The target was a DUF192 domain-containing protein.

Target sequence: MRSEAPKIYNVTLLCDTPDLRTKGLQGFRQLEQDEAALFVFERTGPVSFWMGSVTFPIDIIFIGPDSKVGRVYPFCKPASLDVYPSIGSVKWVIETAAGSGISVGDSVKFSSELGARSAE

Starting minibinder sequence: NGVMTLEEKIEIMKLVVKKYKNGELSEEEFRKKMAGLFIAMAESEEGKKIFDELYDEFLKEIKQ

Computed backbone of the complex, before any changes:
């Protein structure tokens, strides 16, 4: 992880059930640069993602239980027939607007302070 | 986008095979997509078996 200031994302979609994880961003509008969909898995294991009916390009970022990015598929395009396997065990997945710059080995922190506790 | 179900993986595999047979994918593109599908379907024993069945059927179809 570089020592630059961290990039902060507002989680606009939380996918923490099987149905939500399967639906993902389908039907969603273009994500802003500071927005993300967060997928949370109760059991770690390999998973595969795809574009489905998503109509805008995204980055797909696989995060292991050590809170480090293990695999990134940058700039996944709409209508692609590609499949994006994690190839390793995953605890979280983040999907962002394409061009995030997130790299393998980056550390990720999940904090309610991003939205709720700034002044109290 | 979201987590693929086995049914979605099968649907994509069939479509990739169809496009390759129609000349809509290069051999390189086809092999890359099939490698990804193999990995994705091998996440379960059922998926692995179905991949093998579909791939064998494809091979029979192009073998005159």
């Amino acid at each position: 992880m570089r020592s630059e200031a961290p990039k902060i994302y507002n989680v606009t979609l939380l996918c923490d059930t099987p149905d939500l994880r399967t639906k993902g961003l389908q039907g969603f509008r273009q994500l802003e640069q500071d927005e993300a969909a967060l997928f949370v898995f109760e059991r770690t294991g390999p998973v595969s993602f795809w574009m489905g009916s998503v109509t805008f390009p995204i980055d797909i970022i696989f995060i292991g239980p050590d809170s480090k990015v293990g695999r990134v598929y940058p700039f996944c395009k709409p209508a692609s027939l590609d499949v994006y396997p994690s190839i390793g065990s995953v605890k979280w997945v983040i999907e962002t607007a394409a061009g995030s710059g997130i790299s393998v080995g980056d550390s990720v922190k999940f904090s309610s302070e991003l939205g709720a506790r700034s002044a109290e | 986008n979201g987590v693929m179900t086995l049914e979605e993986k099968i649907e994509i595999m069939k479509l990739v095979v169809k496009k390759y047979k129609n000349g809509e994918l290069s051999e390189e593109e086809f092999r890359k997509k099939m490698a990804g599908l193999f990995i994705a379907m091998a996440e379960s024993e059922e998926g692995k078996k179905i991949f093998d069945e579909l791939y064998d059927e494809f091979l029979k179809e192009i073998k005159q």

All structures and effects on binding described here were predicted computationally, and none was measured.

## Step 1: Val3→Ile, Glu43→Tyr

Engineered into the starting binder, which served as the first baseline, Val3→Ile and Glu43→Tyr loosened predicted binding. In the binder's N-terminal loop, Ile3 kept the backbone hydrogen bond with target Arg21 but exchanged contact with target Phe49 for Val47. On helix 2, Tyr43 lost glutamate's hydrogen bonds to target Ser48, bonding instead to the backbone of Val47 and Ser86. Binder Ile39 also parted from target Ile87.

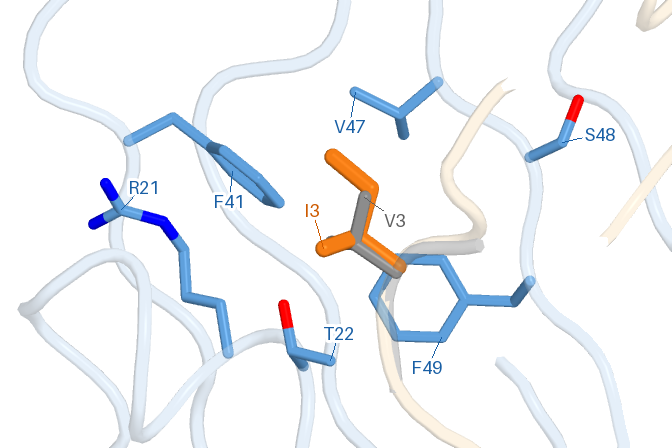
Val3→Ile, with the old side chain in gray, the new one in orange and target residues, including Arg21, Phe41, Val47 and Phe49, in blue. Each close-up shows one of several predicted models, with close polar atoms joined by dashes; the description keeps to bonds found in a majority of the models.

## Step 2: Met4→Phe, Lys9→Ser

Our calculations indicated that Met4→Phe with Lys9→Ser strongly disfavored complex formation. Binder Met4 had lain against target Ser48, Phe49, Trp50 and Val83, whereas Lys9, on helix 1, only grazed the target. The variant could not be placed reliably, so a poor fit of the rigid ring remained conjecture.

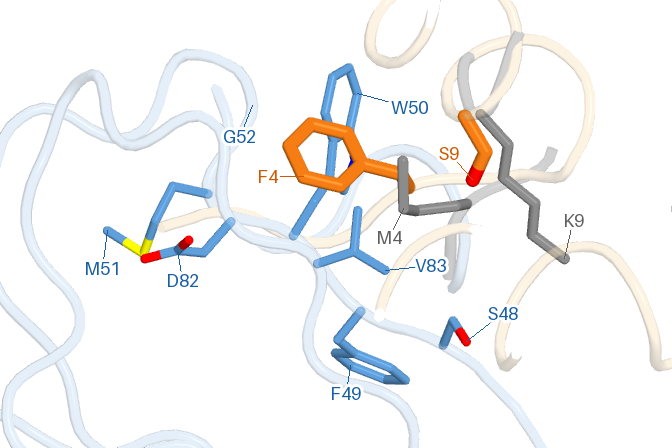
Met4→Phe and Lys9→Ser, superimposed on the baseline pose, with target Ser48, Phe49, Trp50 and Val83.

## Step 3: Asn1→Leu, Lys19→Leu

With Asn1→Leu and Lys19→Leu, predicted binding came out far weaker than for the baseline. At the binder's N-terminus, leucine reached target Phe49, Ile58, Ile60 and Tyr84 but could not reproduce asparagine's side-chain hydrogen bond to the target Leu25 backbone. On helix 1, Leu19 scarcely reached target Leu81, against which lysine had rested. The new hydrophobic contacts evidently did not offset the cost of the pair.

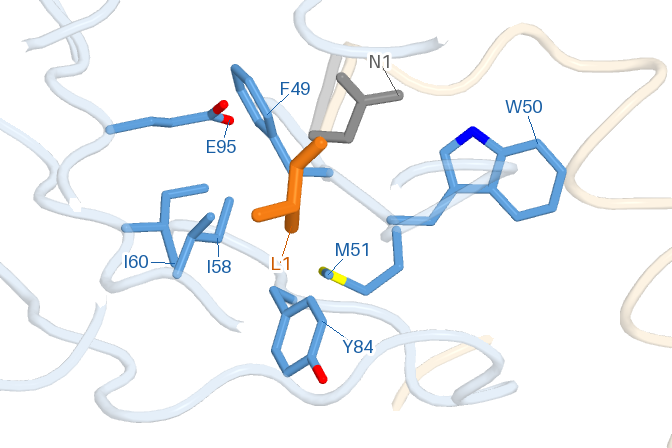
Asn1→Leu among target Phe49, Trp50, Ile58, Ile60, Tyr84 and Glu95.

## Step 4: Thr5→Ile, Ile12→Phe

Introduced into the baseline, Thr5→Ile and Ile12→Phe weakened modelled binding. Binder loop position 5 only brushed target Thr22 with either side chain. On helix 1, Phe12 retained isoleucine's contacts with target Trp50 and Leu81 and added Val83. These contacts did not explain the decline.

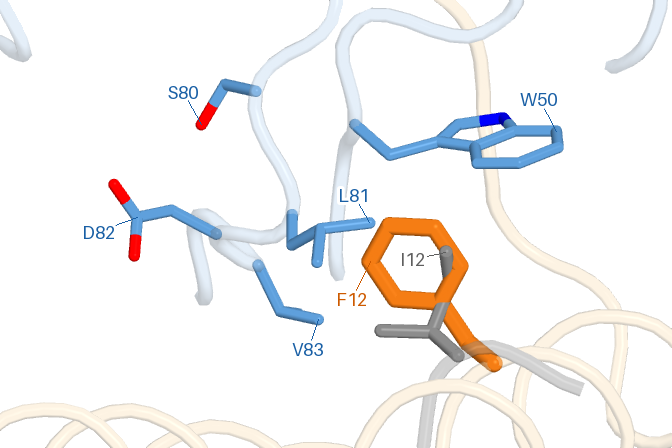
Ile12→Phe beside target Trp50, Leu81 and Val83.

## Step 5: Glu8→Tyr, Leu37→Lys

In our calculations, Glu8→Tyr with Leu37→Lys made complex formation much less favorable. Binder Glu8, on helix 1, had leaned on target Trp50, and binder Leu37, on helix 2, on target Val83. No dependable arrangement emerged for the variant. A charge beside the nonpolar valine may have been costly, but tyrosine could equally have been responsible.

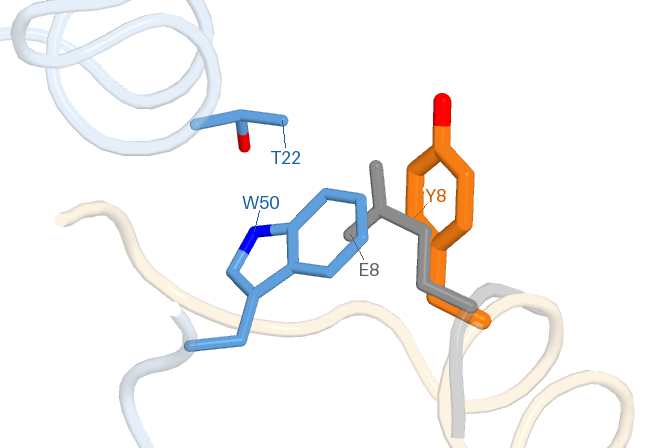
Glu8→Tyr with target Thr22 and Trp50.

## Step 6: Lys33→Trp, Leu37→Val

With Lys33→Trp and Leu37→Val, both on helix 2, computed binding fell far below that of the baseline. Binder Lys33 had touched target Leu81 and formed a salt bridge with Asp82, which tryptophan cannot do. Valine is shorter than leucine and less suited to helices, so it may have met target Val83 poorly. The variant's placement was too uncertain to check either idea.

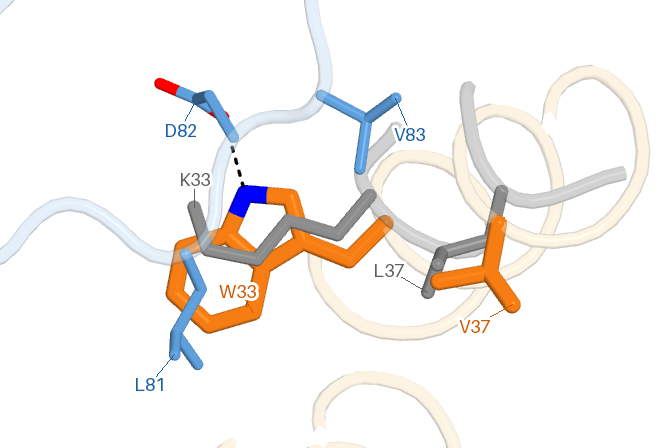
Lys33→Trp and Leu37→Val with target Leu81, Asp82 and Val83.

## Step 7: Leu15→Ile, Leu37→Phe

Built into the baseline, Leu15→Ile and Leu37→Phe preserved predicted binding. Binder Ile15, on helix 1, still met target Leu81, and binder Phe37 still met target Val83. Binder Ala40 gained contact with that valine, while binder Met4 lost target Phe49. This nonpolar patch appeared to accept some hydrophobic exchanges, but the edits were not retained.

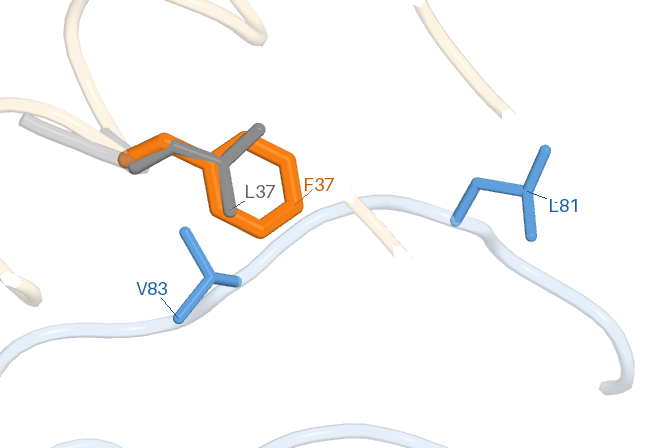
Leu37→Phe beside target Leu81 and Val83.

## Step 8: Met4→Ala, Glu8→Asn

Our calculations indicated that Met4→Ala with Glu8→Asn was neutral toward complex formation, leaving the baseline unchanged. Binder Ala4 gave up packing against target Ser48, Phe49 and Val83 but kept the backbone hydrogen bond with Ser48, and both new residues touched target Trp50. A new backbone bond between binder Gly2 and target Trp50, and contact between binder Ala40 and target Val83, may have compensated.

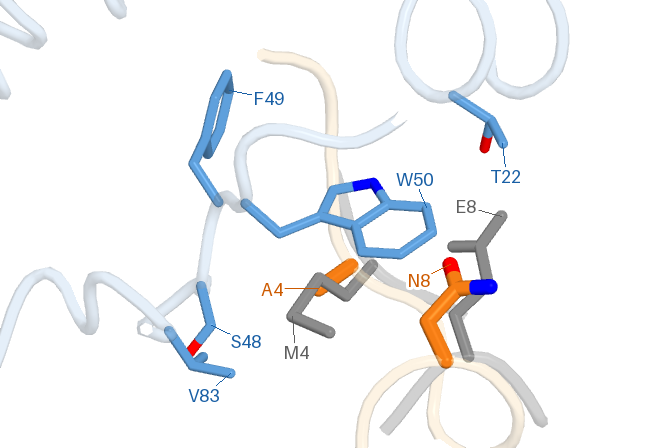
Met4→Ala and Glu8→Asn with target Ser48, Phe49, Trp50 and Val83.

## Step 9: Leu15→Tyr, Glu43→Gln

With Leu15→Tyr and Glu43→Gln, modelled binding came out weaker than for the baseline. Binder Tyr15 stayed against target Leu81. Binder Gln43 still hydrogen-bonded to target Ser48, but its bond to the target backbone moved from Ser48 to Val47, and binder Ile39 again lost target Ile87. An amide replaces one of glutamate's acceptor oxygens with a donor, which may have prompted the rearrangement.

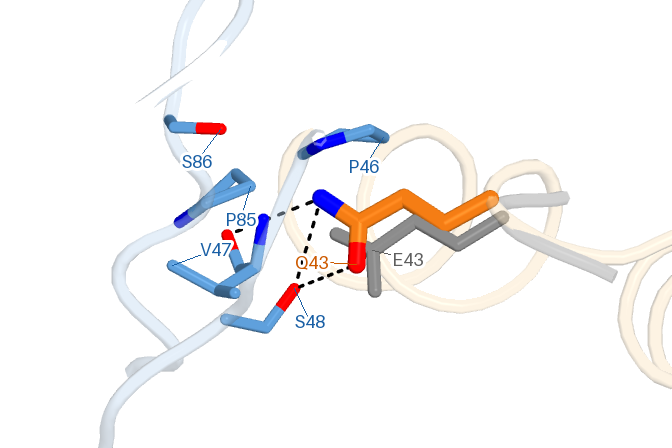
Glu43→Gln near target Pro46, Val47 and Ser48.

## Step 10: Met4→Arg, Glu8→Tyr

Engineered into the baseline, Met4→Arg and Glu8→Tyr greatly loosened predicted binding. Both original residues had contacted target Trp50, and the variant yielded no trustworthy complex. Arginine may have suited methionine's largely nonpolar surroundings poorly. However, binder Tyr8 was also present in step 5 and could have contributed to both losses.

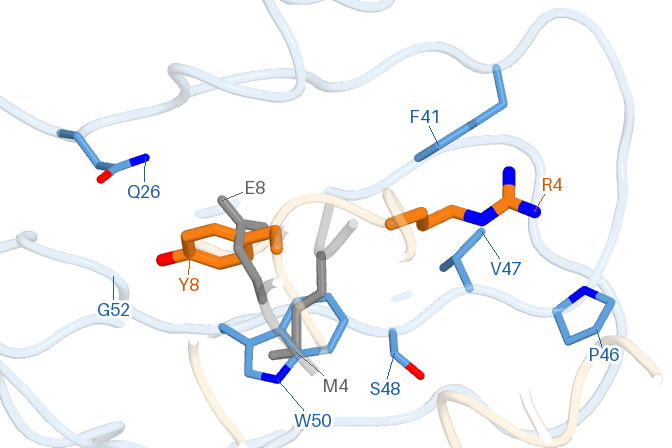
Met4→Arg and Glu8→Tyr with target Phe41, Val47, Ser48 and Trp50.

## Step 11: Glu8→Gln, Glu11→Asn

According to our calculations, Glu8→Gln with Glu11→Asn favored complex formation, and this variant became the baseline. Binder Gln8 rested on target Trp50 as glutamate had, while position 11, also on helix 1, made no lasting target contact before or after. Binder Asn1 gained a hydrogen bond to the target Gly52 backbone. A neutral amide may be easier than a carboxylate to shield from water beside an indole ring, although neither edit was tested alone.

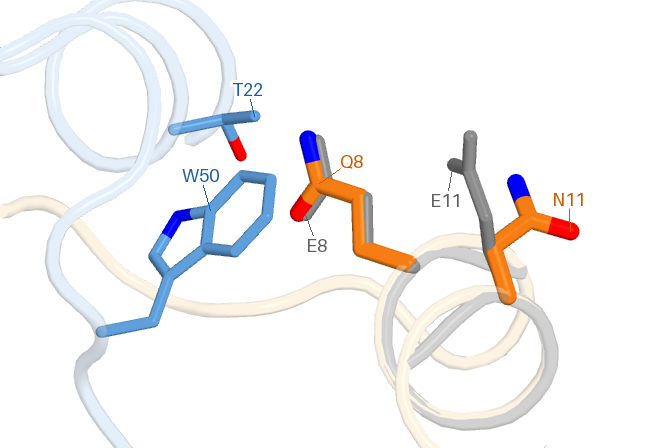
Glu8→Gln and Glu11→Asn with target Thr22 and Trp50.

## Step 12: Leu15→Phe, Glu43→Lys

With Leu15→Phe and Glu43→Lys, predicted binding was far weaker than for the new baseline. Binder Phe15 maintained contact with target Leu81. Binder Lys43 lost target Val47 and the Ser48 hydrogen bond, turning to the Ser86 backbone, and binder Ile39 separated from target Ile87. Lysine's charged amine cannot accept hydrogen bonds, which plausibly made it a poor substitute for the carboxylate.

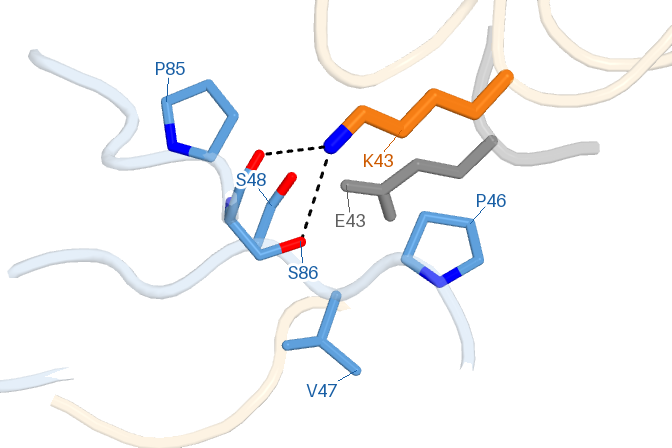
Glu43→Lys near target Pro46, Val47, Ser48 and Ser86.

## Step 13: Met4→Gln, Ile39→Phe

Placed in the baseline, Met4→Gln and Ile39→Phe sharply weakened computed binding. Glutamine brought a polar group to the binder position facing target Phe49, Trp50 and Val83, and phenylalanine enlarged the helix 2 residue that had fitted against target Pro85 and Ile87. Either could have been disruptive, but no binding geometry was predicted with confidence.

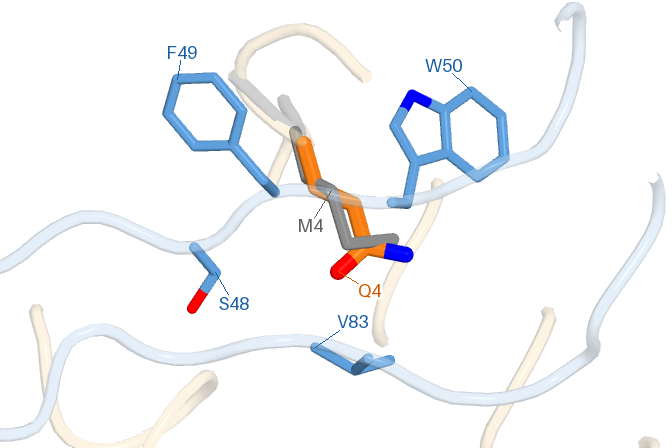
Met4→Gln with target Ser48, Phe49, Trp50 and Val83.

## Step 14: Asn1→Tyr, Met4→Ile

Our calculations indicated that Asn1→Tyr with Met4→Ile strongly disfavored complex formation. Binder Tyr1 added packing against target Gln26, Met51 and Gly52 but lacked asparagine's side-chain hydrogen bonds to the target backbone at Lys23, Leu25 and Gly52. Binder Ile4 kept most of methionine's contacts but missed target Phe49. Together with step 3, this suggested that bulk at the binder's N-terminus was unfavorable.

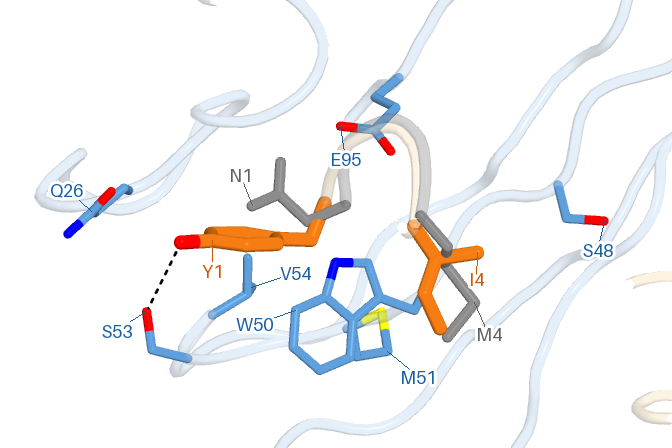
Asn1→Tyr and Met4→Ile with target Gln26, Ser48, Trp50, Met51 and Val54.

## Step 15: Asn1→Gly, Gly36→Ala

With Asn1→Gly and Gly36→Ala, predicted binding came out stronger than for the baseline, and both edits were carried forward. Binder Gly1 shed asparagine's side-chain contacts yet still hydrogen-bonded through its backbone to target Leu25, Trp50 and Glu95. Binder Gly2 switched its backbone bond from target Glu95 to Trp50.

On helix 2, Ala36 settled against target Val83 and Pro85, which glycine had only skimmed. The methyl group may have filled a gap and steadied the helix, while glycine may have eased the fit of the terminus. Their contributions were not separated.

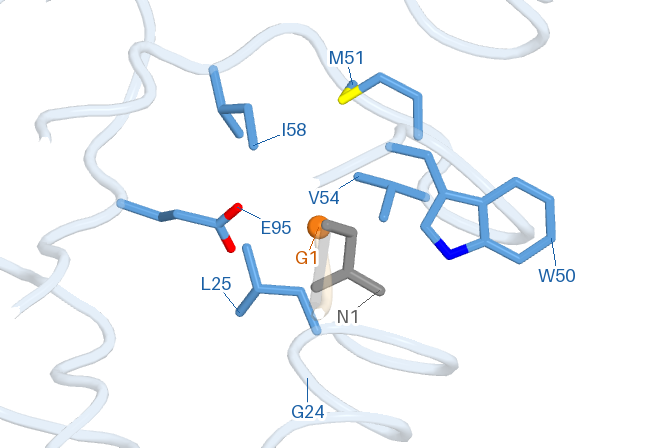
Asn1→Gly among target Gly24, Leu25, Trp50, Val54 and Glu95.

## Step 16: Gly1→Asn, Lys33→Pro

Introduced into the updated baseline, Gly1→Asn and Lys33→Pro loosened modelled binding. Binder Asn1 recovered hydrogen bonds to the target backbone at Lys23 and Leu25. Binder Pro33 made only glancing contact, and neighboring Lys32 took over the salt bridge with target Asp82. Proline could have strained helix 2, so the reversion did not establish that glycine was preferable at position 1.

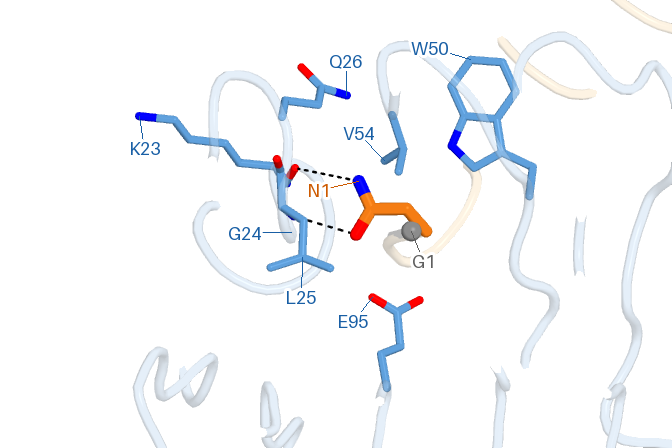
Gly1→Asn among target Lys23, Leu25, Trp50 and Glu95.

## Step 17: Gln8→Lys, Glu43→Lys

In our calculations, Gln8→Lys with Glu43→Lys heavily disfavored complex formation. Binder Lys8 remained on target Trp50. Binder Lys43 again left target Val47 and Ser48 for Ser86, and binder Ile39 lost target Ile87. The resemblance to step 12, despite a different companion edit, pointed to the charge reversal at position 43 as a likely cause.

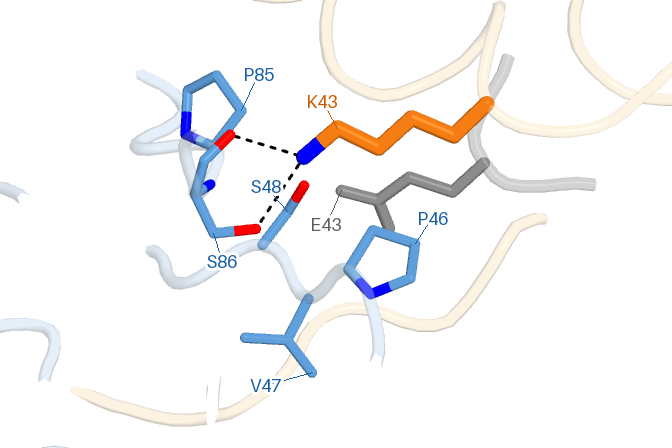
Glu43→Lys with target Pro46, Ser48, Pro85 and Ser86.

## Step 18: Val3→Ala, Lys33→Leu

With Val3→Ala and Lys33→Leu, computed binding was about equal to that of the baseline, which was kept. Binder Ala3 lost target Phe41 but held on to Phe49 and the backbone bond with Arg21. Binder Leu33 traded the salt bridge for packing against target Leu81 and Asp82, while binder Val16 lost target Leu81. The salt bridge thus appeared replaceable, unless the edits offset each other.

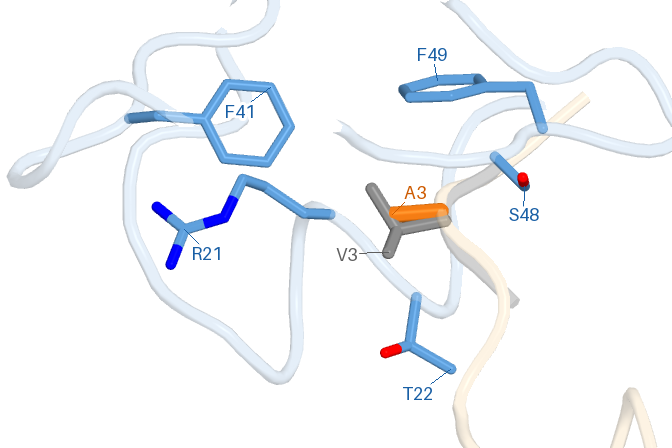
Val3→Ala beside target Arg21, Phe41 and Phe49.

## Step 19: Lys19→Phe, Glu43→Trp

Engineered into the baseline, Lys19→Phe and Glu43→Trp weakened predicted binding. Binder Phe19 lay against target Leu81 as lysine had. Binder Trp43 spread over target Pro46, Val47, Ser48 and Pro85 without hydrogen-bonding to Ser48, and binder Ile39 once more lost target Ile87. Broader packing apparently could not replace the arrangement supported by glutamate.

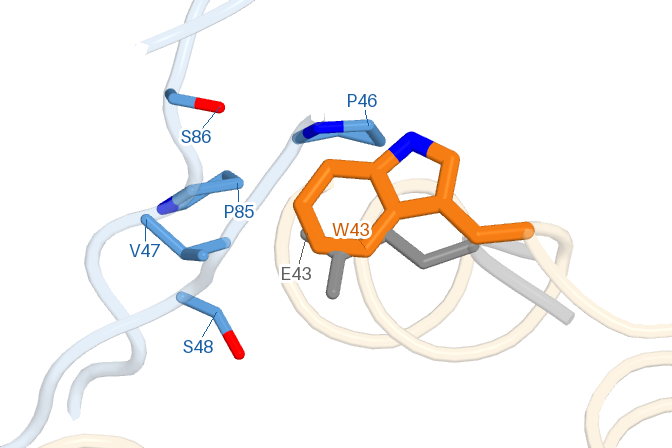
Glu43→Trp near target Pro46, Val47, Ser48 and Pro85.

## Final design and target preferences

The best design was the baseline established in step 15. It carried Asn1→Gly, Glu8→Gln, Glu11→Asn and Gly36→Ala, had a confidently modelled interface and was predicted to bind far better than the starting design.

Final sequence: GGVMTLEQKINIMKLVVKKYKNGELSEEEFRKKMAALFIAMAESEEGKKIFDELYDEFLKEIKQ

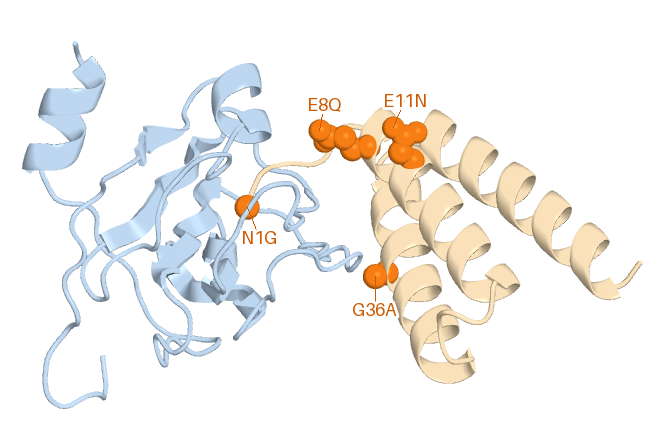
The whole final complex, with the target in pale blue, the binder in pale orange and side chains that differ from the start as orange spheres.

The predictions favored a binder whose first four residues hydrogen-bonded through their backbone to target Arg21, Leu25, Ser48, Trp50 and Glu95. Because edits were always paired, the side-chain preferences are inferences. Glycine or asparagine suited binder position 1, valine or alanine position 3, and methionine or alanine position 4. On helix 1, the favored design set neutral Gln8 and hydrophobic Ile12 against target Trp50, with binder Leu15, Val16 and Lys19 around target Leu81.

On helix 2, the predictions favored small, nonpolar Ala36 against target Val83 and Pro85, with leucine or phenylalanine at binder position 37 and lysine or leucine at position 33. Binder Glu43, hydrogen-bonded to target Ser48, showed the most consistent preference: every variant that replaced it fared worse and lost the contact between binder Ile39 and target Ile87.

The binder substitutions that the predictions argued against were leucine or tyrosine at position 1; phenylalanine, arginine, glutamine and possibly isoleucine at 4; tyrosine at 8; tryptophan or proline at 33; lysine or valine at 37; phenylalanine at 39; and, most clearly, lysine at 43. No variant with an added aromatic residue improved predicted binding, even when it touched more of the target.